Nanobody mutants against a putative acyl carrier protein from Corynebacterium durum

The most distinctive residue of the target site was a serine in an Asp-Ser-Leu motif, the position at which acyl carrier proteins typically bear their phosphopantetheine arm. The binder was a nanobody (VHH) of 124 residues. Every structure and binding outcome below was predicted by computer, and none was measured.

Target sequence: MGEQHKATEQGPNAAVAQIIAKAAGVEAEDIGPEKRLVEDLGIDSLTAITLAVQLEQSTKVRIEESDAQMFRTVGDIYAFLSSRP

Starting nanobody: DVQLVESGGGLVQPGGSLRLSCAYSGSTWYIYRVDWYRQAPGKERELVAGIERNILGGADSTNYADSVKGRFTISRDSAKNTVYLQMNSLKPEDTAVYYCNALKLRWSGEDNYWGQGTQVTVSS

The two are predicted to dock like this:
């Protein structure tokens, strides 16, 4: 029986997962791509804006409001960031 | 760099109405709160009304000074990055320079931005 079945994120997503975890007040190990930002991680409006600022600072990828409004899950953030040069 | 432009001030008789606008531009989407302040001659600047945006689709949060509650309404047009202050039932005591103030979130804190102010004069 596996005691831990959550995968730790690797590579560029590991840094992003740390930022999301800090914003949500959870451990990075709890950040999987299936996690919903509002329903599972409890992110409210002010925290969502804060997260966008922190991600932009860390990754240097510009995040517009229209981009942020499309993020529903952690995986959506990963996909958005990976699609940028 | 955030730029604020207030407009809508003027001279009005007691009981009249004015609508102030605060348009903000530049790299502005991290603006999470806009407040209206006013300052009458010889007095300290005081908060009149504030609005905090909700980017998750719910209602914005608003608050008012007791002296204006029921007479003034703050609102936001998210599409235009503009905050309005509808001022009804104006009194001579409302005479002041009105300033908008925007709070922008940053990585390690927040920035305040102030407009230049717009004069409101309520006099018969």

Numbering ran sequentially along each chain, with no antibody scheme. The serine, target S45, lay in a helical stretch that continued through L46, A48, I49, A52 and V53 to the polar Q54, E56 and Q57. Beside it ran a target loop holding I63 and E64, followed by helical E65 and A68. The nanobody met this surface with all three CDR loops. Each mutant was made from the working design, the best one so far, and compared with it. All mutations were in the binder.

1. Y32F removed the hydroxyl from a CDR1 tyrosine that rested against target L46. The predicted consequence was that binding worsened. The model could not place the mutant reliably, so no new contacts could be read. Phenylalanine ordinarily suits a leucine neighbor, and the original contact did not explain the result. The starting design was kept.

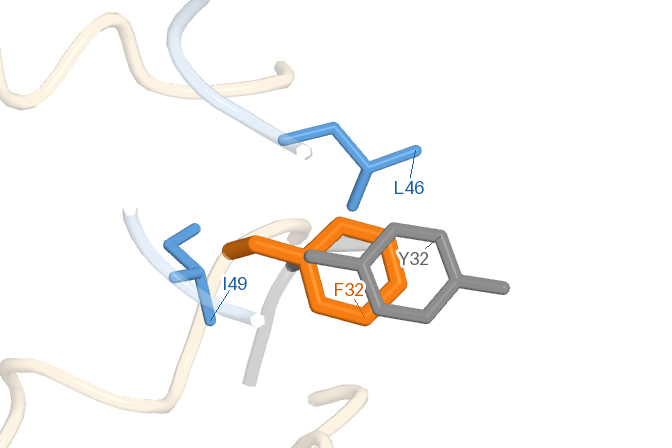
Y32F beside target L46 and I49, with the old side chain in gray, the new one in orange and target residues in blue. In every panel, a dashed line is a polar contact in that particular model; the discussion ignores those that don't recur across predictions.

2. Y30N and R53H were made together. In CDR1, Y30 had covered target A52 and V53 and hydrogen-bonded to E56, while in CDR2, R53 had lain against target I49 and formed a salt bridge with E65. What the pair produced was weaker predicted binding, with no dependable bound structure. Histidine is shorter than arginine and mostly uncharged, so a lost salt bridge was a plausible cause, though the effect of Y30N could not be separated from it.

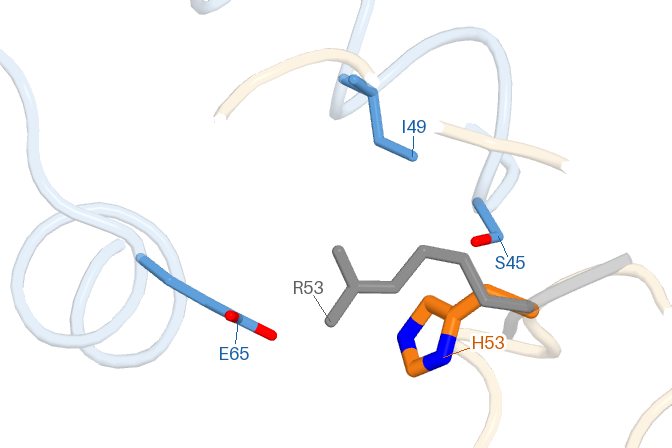
R53H near target S45, I49 and E65, with the mutant laid onto the earlier design's pose.

3. Y30Q replaced the same tyrosine over target A52, V53 and E56, and L56G removed a CDR2 side chain that had touched target V38, D44 and S45. In this mutant, the modelled bond with the target was weaker than in the working design. Its position on the target was uncertain. Glycine offers no side chain for packing and makes a loop more flexible, which may have mattered, but neither mutation was isolated.

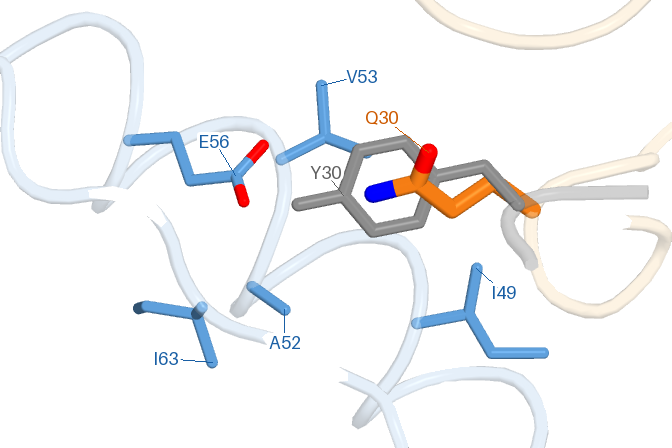
Y30Q among target I49, A52, V53, E56 and I63.

4. N54D put a negative charge on a CDR2 residue that had only grazed target S45. The mutant was classed as affinity-reducing in the prediction, and no trustworthy complex emerged. So faint a contact explained little. The asparagine may have helped shape the loop, or the new carboxylate may have been unwelcome near target D44.

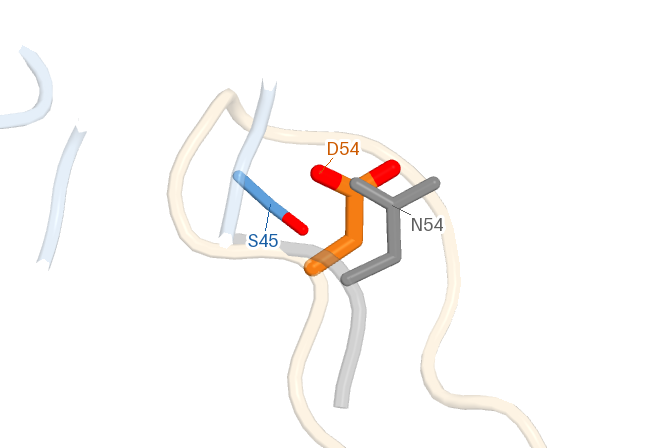
N54D next to target S45.

5. Y32R placed a long, charged side chain where tyrosine had met target L46, and W107Y shrank a CDR3 ring that had lain against target Q54 and Q57. In this model, the pair appeared to leave the binder worse at binding the target. The mutant found no settled placement. Arginine seemed a poor partner for a leucine, but this comparison alone could not apportion the loss.

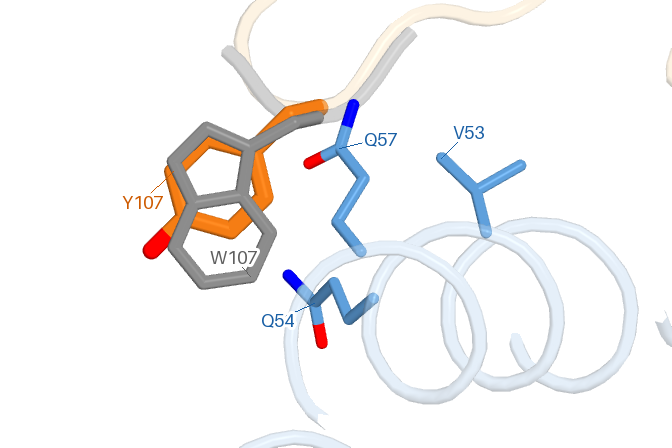
W107Y beside target V53, Q54 and Q57.

6. N54S in CDR2 and R106G in CDR3 changed residues that had only brushed target S45 and V53, respectively. Taken together, they appeared to disfavor predicted binding, and the model offered no reliable structure. The contacts gave no explanation. Both replacements of N54 had now accompanied a loss, which fitted a role in loop shape, although the glycine could equally have loosened CDR3.

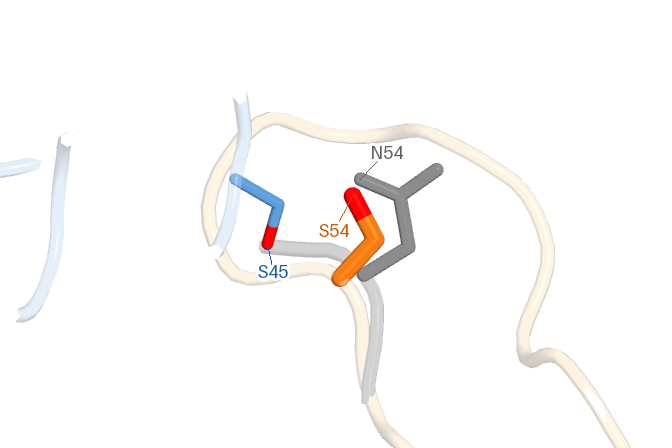
N54S near target S45, with the mutant laid onto the earlier design's pose.

7. I55L and L56R altered adjacent CDR2 residues. I55 had hydrogen-bonded through its backbone to target S45 and sat against A48 and I49, and L56 had touched target V38, D44 and S45. The computed consequence was poorer binding, without a credible bound arrangement. Leucine branches differently from isoleucine, and arginine adds length and charge, so either could have disturbed the fit around the serine. The working design was still the starting sequence.

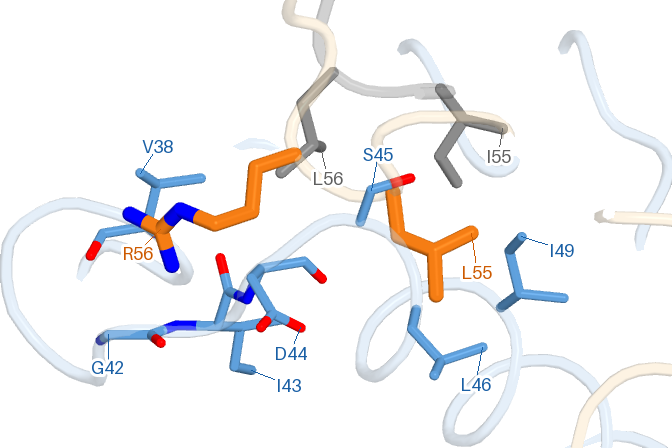
I55L and L56R near target V38, D44, S45, L46 and I49, with the mutant laid onto the earlier design's pose.

8. W107Y was made alone, at the CDR3 tryptophan lying against target Q54 and Q57. What it produced was tighter predicted binding. Y107 kept the same partners, so the contacts did not account for the gain, though a smaller ring with a hydroxyl may have suited these polar glutamines better. The result also pointed to Y32R as the likely liability in mutant 5. W107Y was carried into the working design.

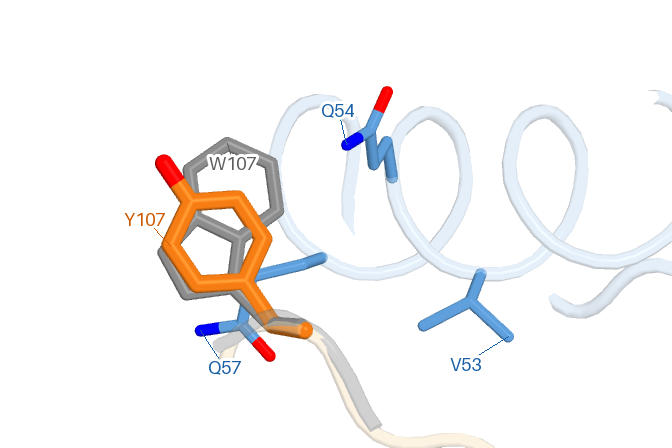
W107Y with target V53, Q54 and Q57.

9. W29L replaced a CDR1 tryptophan that had stretched across target A52, E64, E65 and A68 and hydrogen-bonded to the backbone of I63. In this mutant, the predicted bond with the target was weaker than in the working design, and the binder could not be positioned with confidence. Leucine has neither the broad face of an indole nor its NH donor, and the loss of one or both probably mattered.

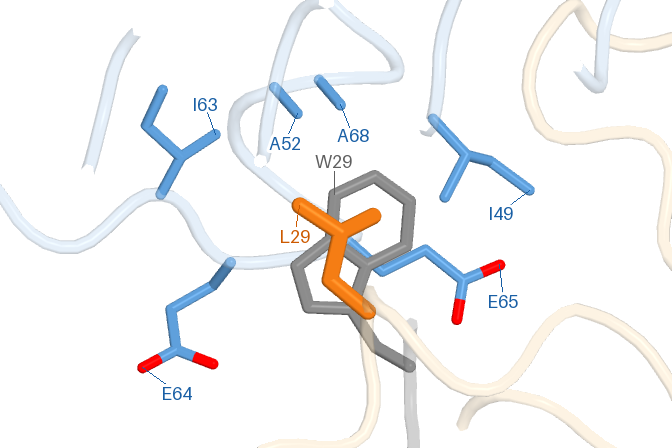
W29L among target I49, A52, I63, E64, E65 and A68.

10. S27E changed a CDR1 residue with no persistent target contact. R53N shortened the CDR2 arginine that had bridged to target E65, touched I49 and hydrogen-bonded through its backbone to S45. The predicted classification was affinity-reducing. E27 made no lasting contact either, and N53 retained only the backbone bond. Binder I55 newly reached target E65, and binder L56 reached A48, evidently without making up the difference. As with R53H, the missing salt bridge was the likeliest cause, although S27E added negative charge against an acidic target and could not be cleared.

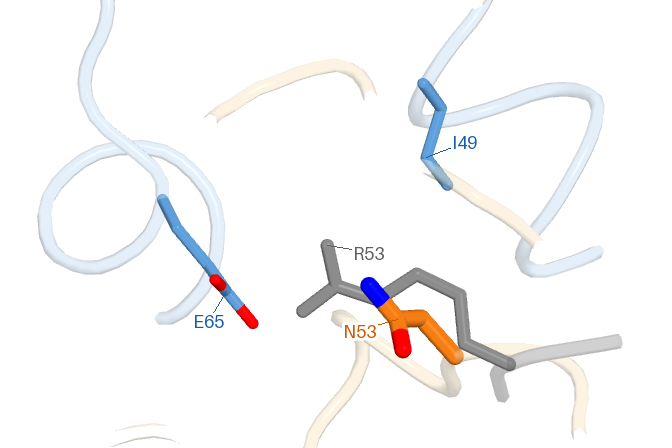
R53N with target I49 and E65.

11. Y30Q and Y32F were combined in CDR1. In the working design, Y30 had touched target I49, A52, V53 and E56, with hydrogen bonds to E56 and the A52 backbone, and Y32 had rested on target L46. In this model, the pair appeared to leave the binder about as good at binding as before. Q30 touched only I49 and V53, F32 stayed on L46, and binder R53 slipped off I49. The hydrogen bonds of Y30 therefore seemed dispensable. The contrast with mutant 1 suggested that the effect of Y32F depended on the surrounding sequence, which now included Q30 and Y107. Neither mutation was kept.

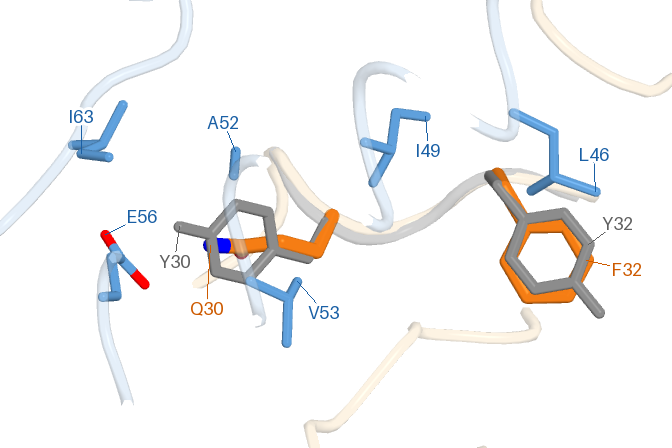
Y30Q and Y32F with target L46, I49, A52, V53, E56 and I63.

12. I55L was paired with L56H. I55 had lain against target S45, A48 and I49 while making its backbone bond to S45, and L56 had met target V38, D44 and S45. Taken together, the mutations appeared to disfavor binding strongly in the prediction. No convincing complex was obtained. This part of CDR2 seemed to need particular aliphatic shapes, though either the shifted branch or the polar ring could have been responsible.

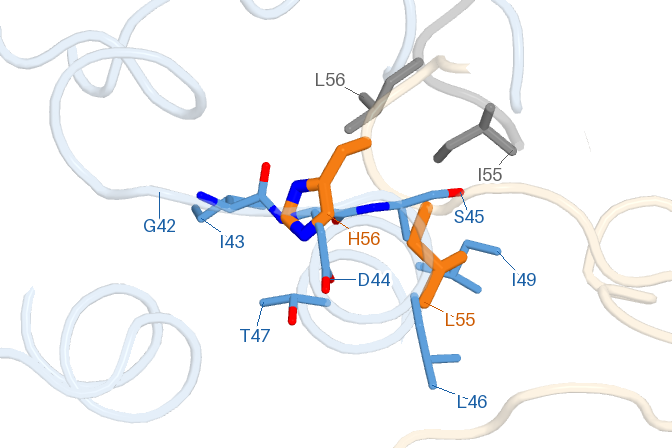
I55L and L56H near target I43, D44, S45, L46 and I49, with the mutant laid onto the earlier design's pose.

13. L56R was made alone, at the leucine touching target V38, D44 and S45. The predicted consequence was that binding worsened sharply, and the mutant had no well-defined placement. A nearby aspartate might have been expected to welcome arginine, but the position apparently called for a compact nonpolar side chain. That reading also fitted the glycine and histidine mutants, and it left the effect of I55L unresolved.

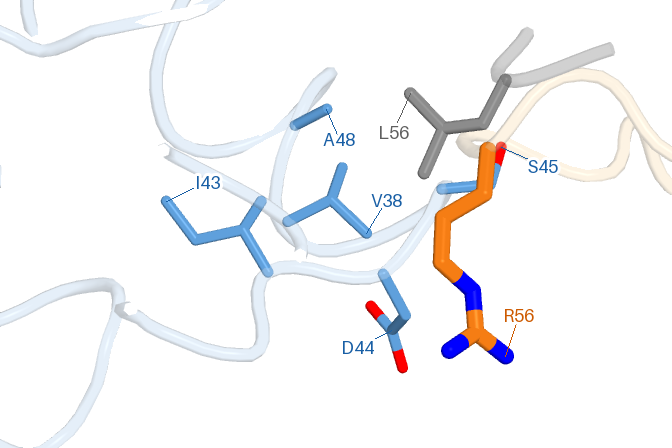
L56R near target V38, I43, D44, S45 and A48, with the mutant laid onto the earlier design's pose.

14. Y30T replaced the CDR1 tyrosine that had spanned target I49, A52, V53 and E56 and hydrogen-bonded to the last of these and the A52 backbone. L105I reshaped a CDR3 residue lying against target L46, I49 and T50. What the pair produced was tighter predicted binding. T30 touched only I49 and V53, I105 added V53 to the leucine's partners, and binder R53 lost its contact with I49. The β-branched side chains may have fitted the hydrophobic helix face more closely, but neither could be credited alone. Both entered the working design.

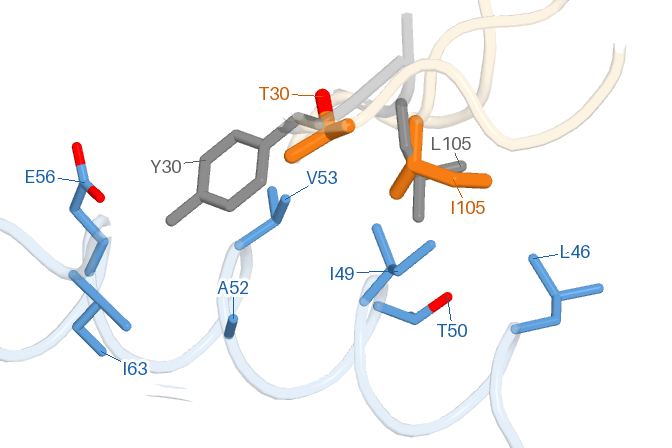
L105I and Y30T with target L46, I49, T50, A52, V53, E56 and I63.

15. Y32I exchanged the CDR1 ring resting on target L46 for a branched aliphatic side chain. In this mutant, the modelled bond with the target was much weaker than in the working design. I32 reached S45 and I49 as well as L46, while binder I105 lost V53. Wider contact thus did not mean better predicted binding. A flat ring may have fitted here in a way that isoleucine, like arginine earlier, could not, although mutant 1 had indicated that a ring was not always enough.

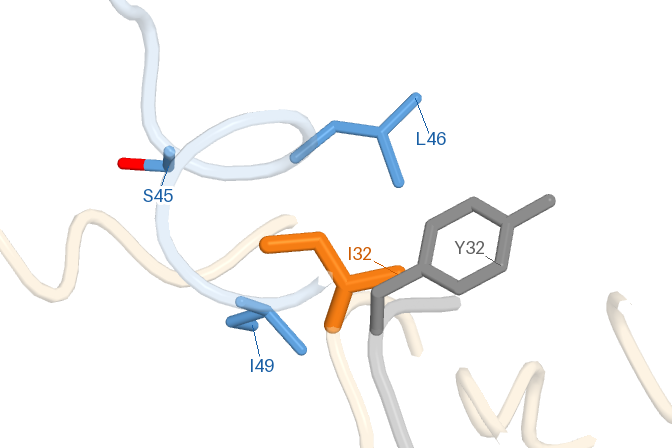
Y32I with target S45, L46 and I49.

16. T30H and Y32H put histidines in CDR1, where threonine had touched target I49 and V53 and tyrosine had touched target L46. The predicted classification was affinity-enhancing. Each histidine kept its predecessor's partners, while binder W29 lost target A52 and binder I105 lost V53, so the contacts did not explain the gain. Imidazole preserved a flat ring at position 32 and may have suited the border between nonpolar and polar surface, but the mutations were not separated. Both were kept.

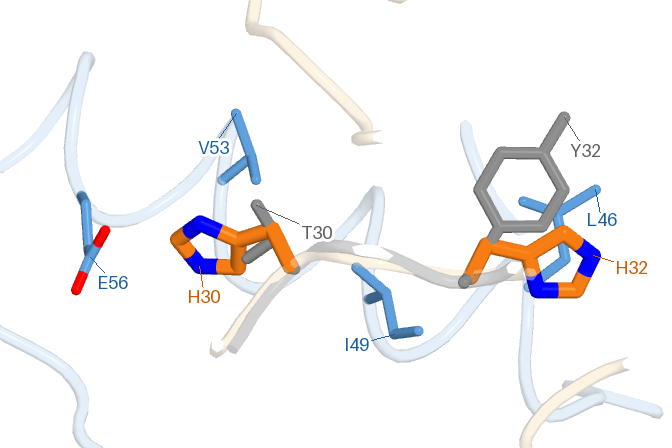
T30H and Y32H with target L46, I49, V53 and E56.

Mutant 16 was the best design overall, carrying Y30H, Y32H, L105I and W107Y relative to the start. Its predicted binding was far better than that of the starting nanobody, and its interface was modelled with confidence.

Final nanobody: DVQLVESGGGLVQPGGSLRLSCAYSGSTWHIHRVDWYRQAPGKERELVAGIERNILGGADSTNYADSVKGRFTISRDSAKNTVYLQMNSLKPEDTAVYYCNALKIRYSGEDNYWGQGTQVTVSS

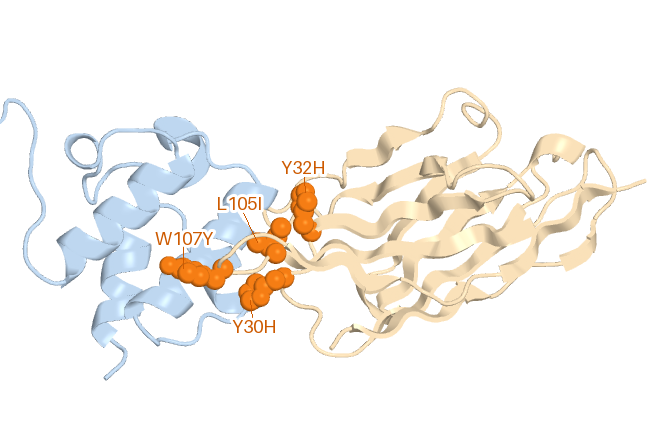
The whole final complex, with the target in pale blue, the binder in pale orange and the side chains that differ from the start as orange spheres.

The predictions favored a binder that covered the hydrophobic helix face at target L46, I49 and V53 and held its polar borders. On one side, binder W29 supplied a broad ring across target E64, E65 and A68 and a hydrogen bond to the I63 backbone, with binder R53 providing a positive charge for E65. Around target S45, they favored the original CDR2: backbone hydrogen bonds from R53 and I55, aliphatic side chains at 55 and 56, and asparagine at 54. On the other side, tyrosine was preferred to tryptophan at binder position 107, against target Q54 and Q57.

Over the helix face, the favored combination was isoleucine at binder position 105, a flat ring at 32 and histidine at 30, with the caveat that these residues arrived in paired mutations. Position 30 accepted several side chains that reached target I49 and V53 and did not appear to need a bond to E56. The predictions argued against leucine at 29, aspartate at 54, arginine at 56 and isoleucine at 32, and, less directly, against arginine at 32 or giving up the charge at 53.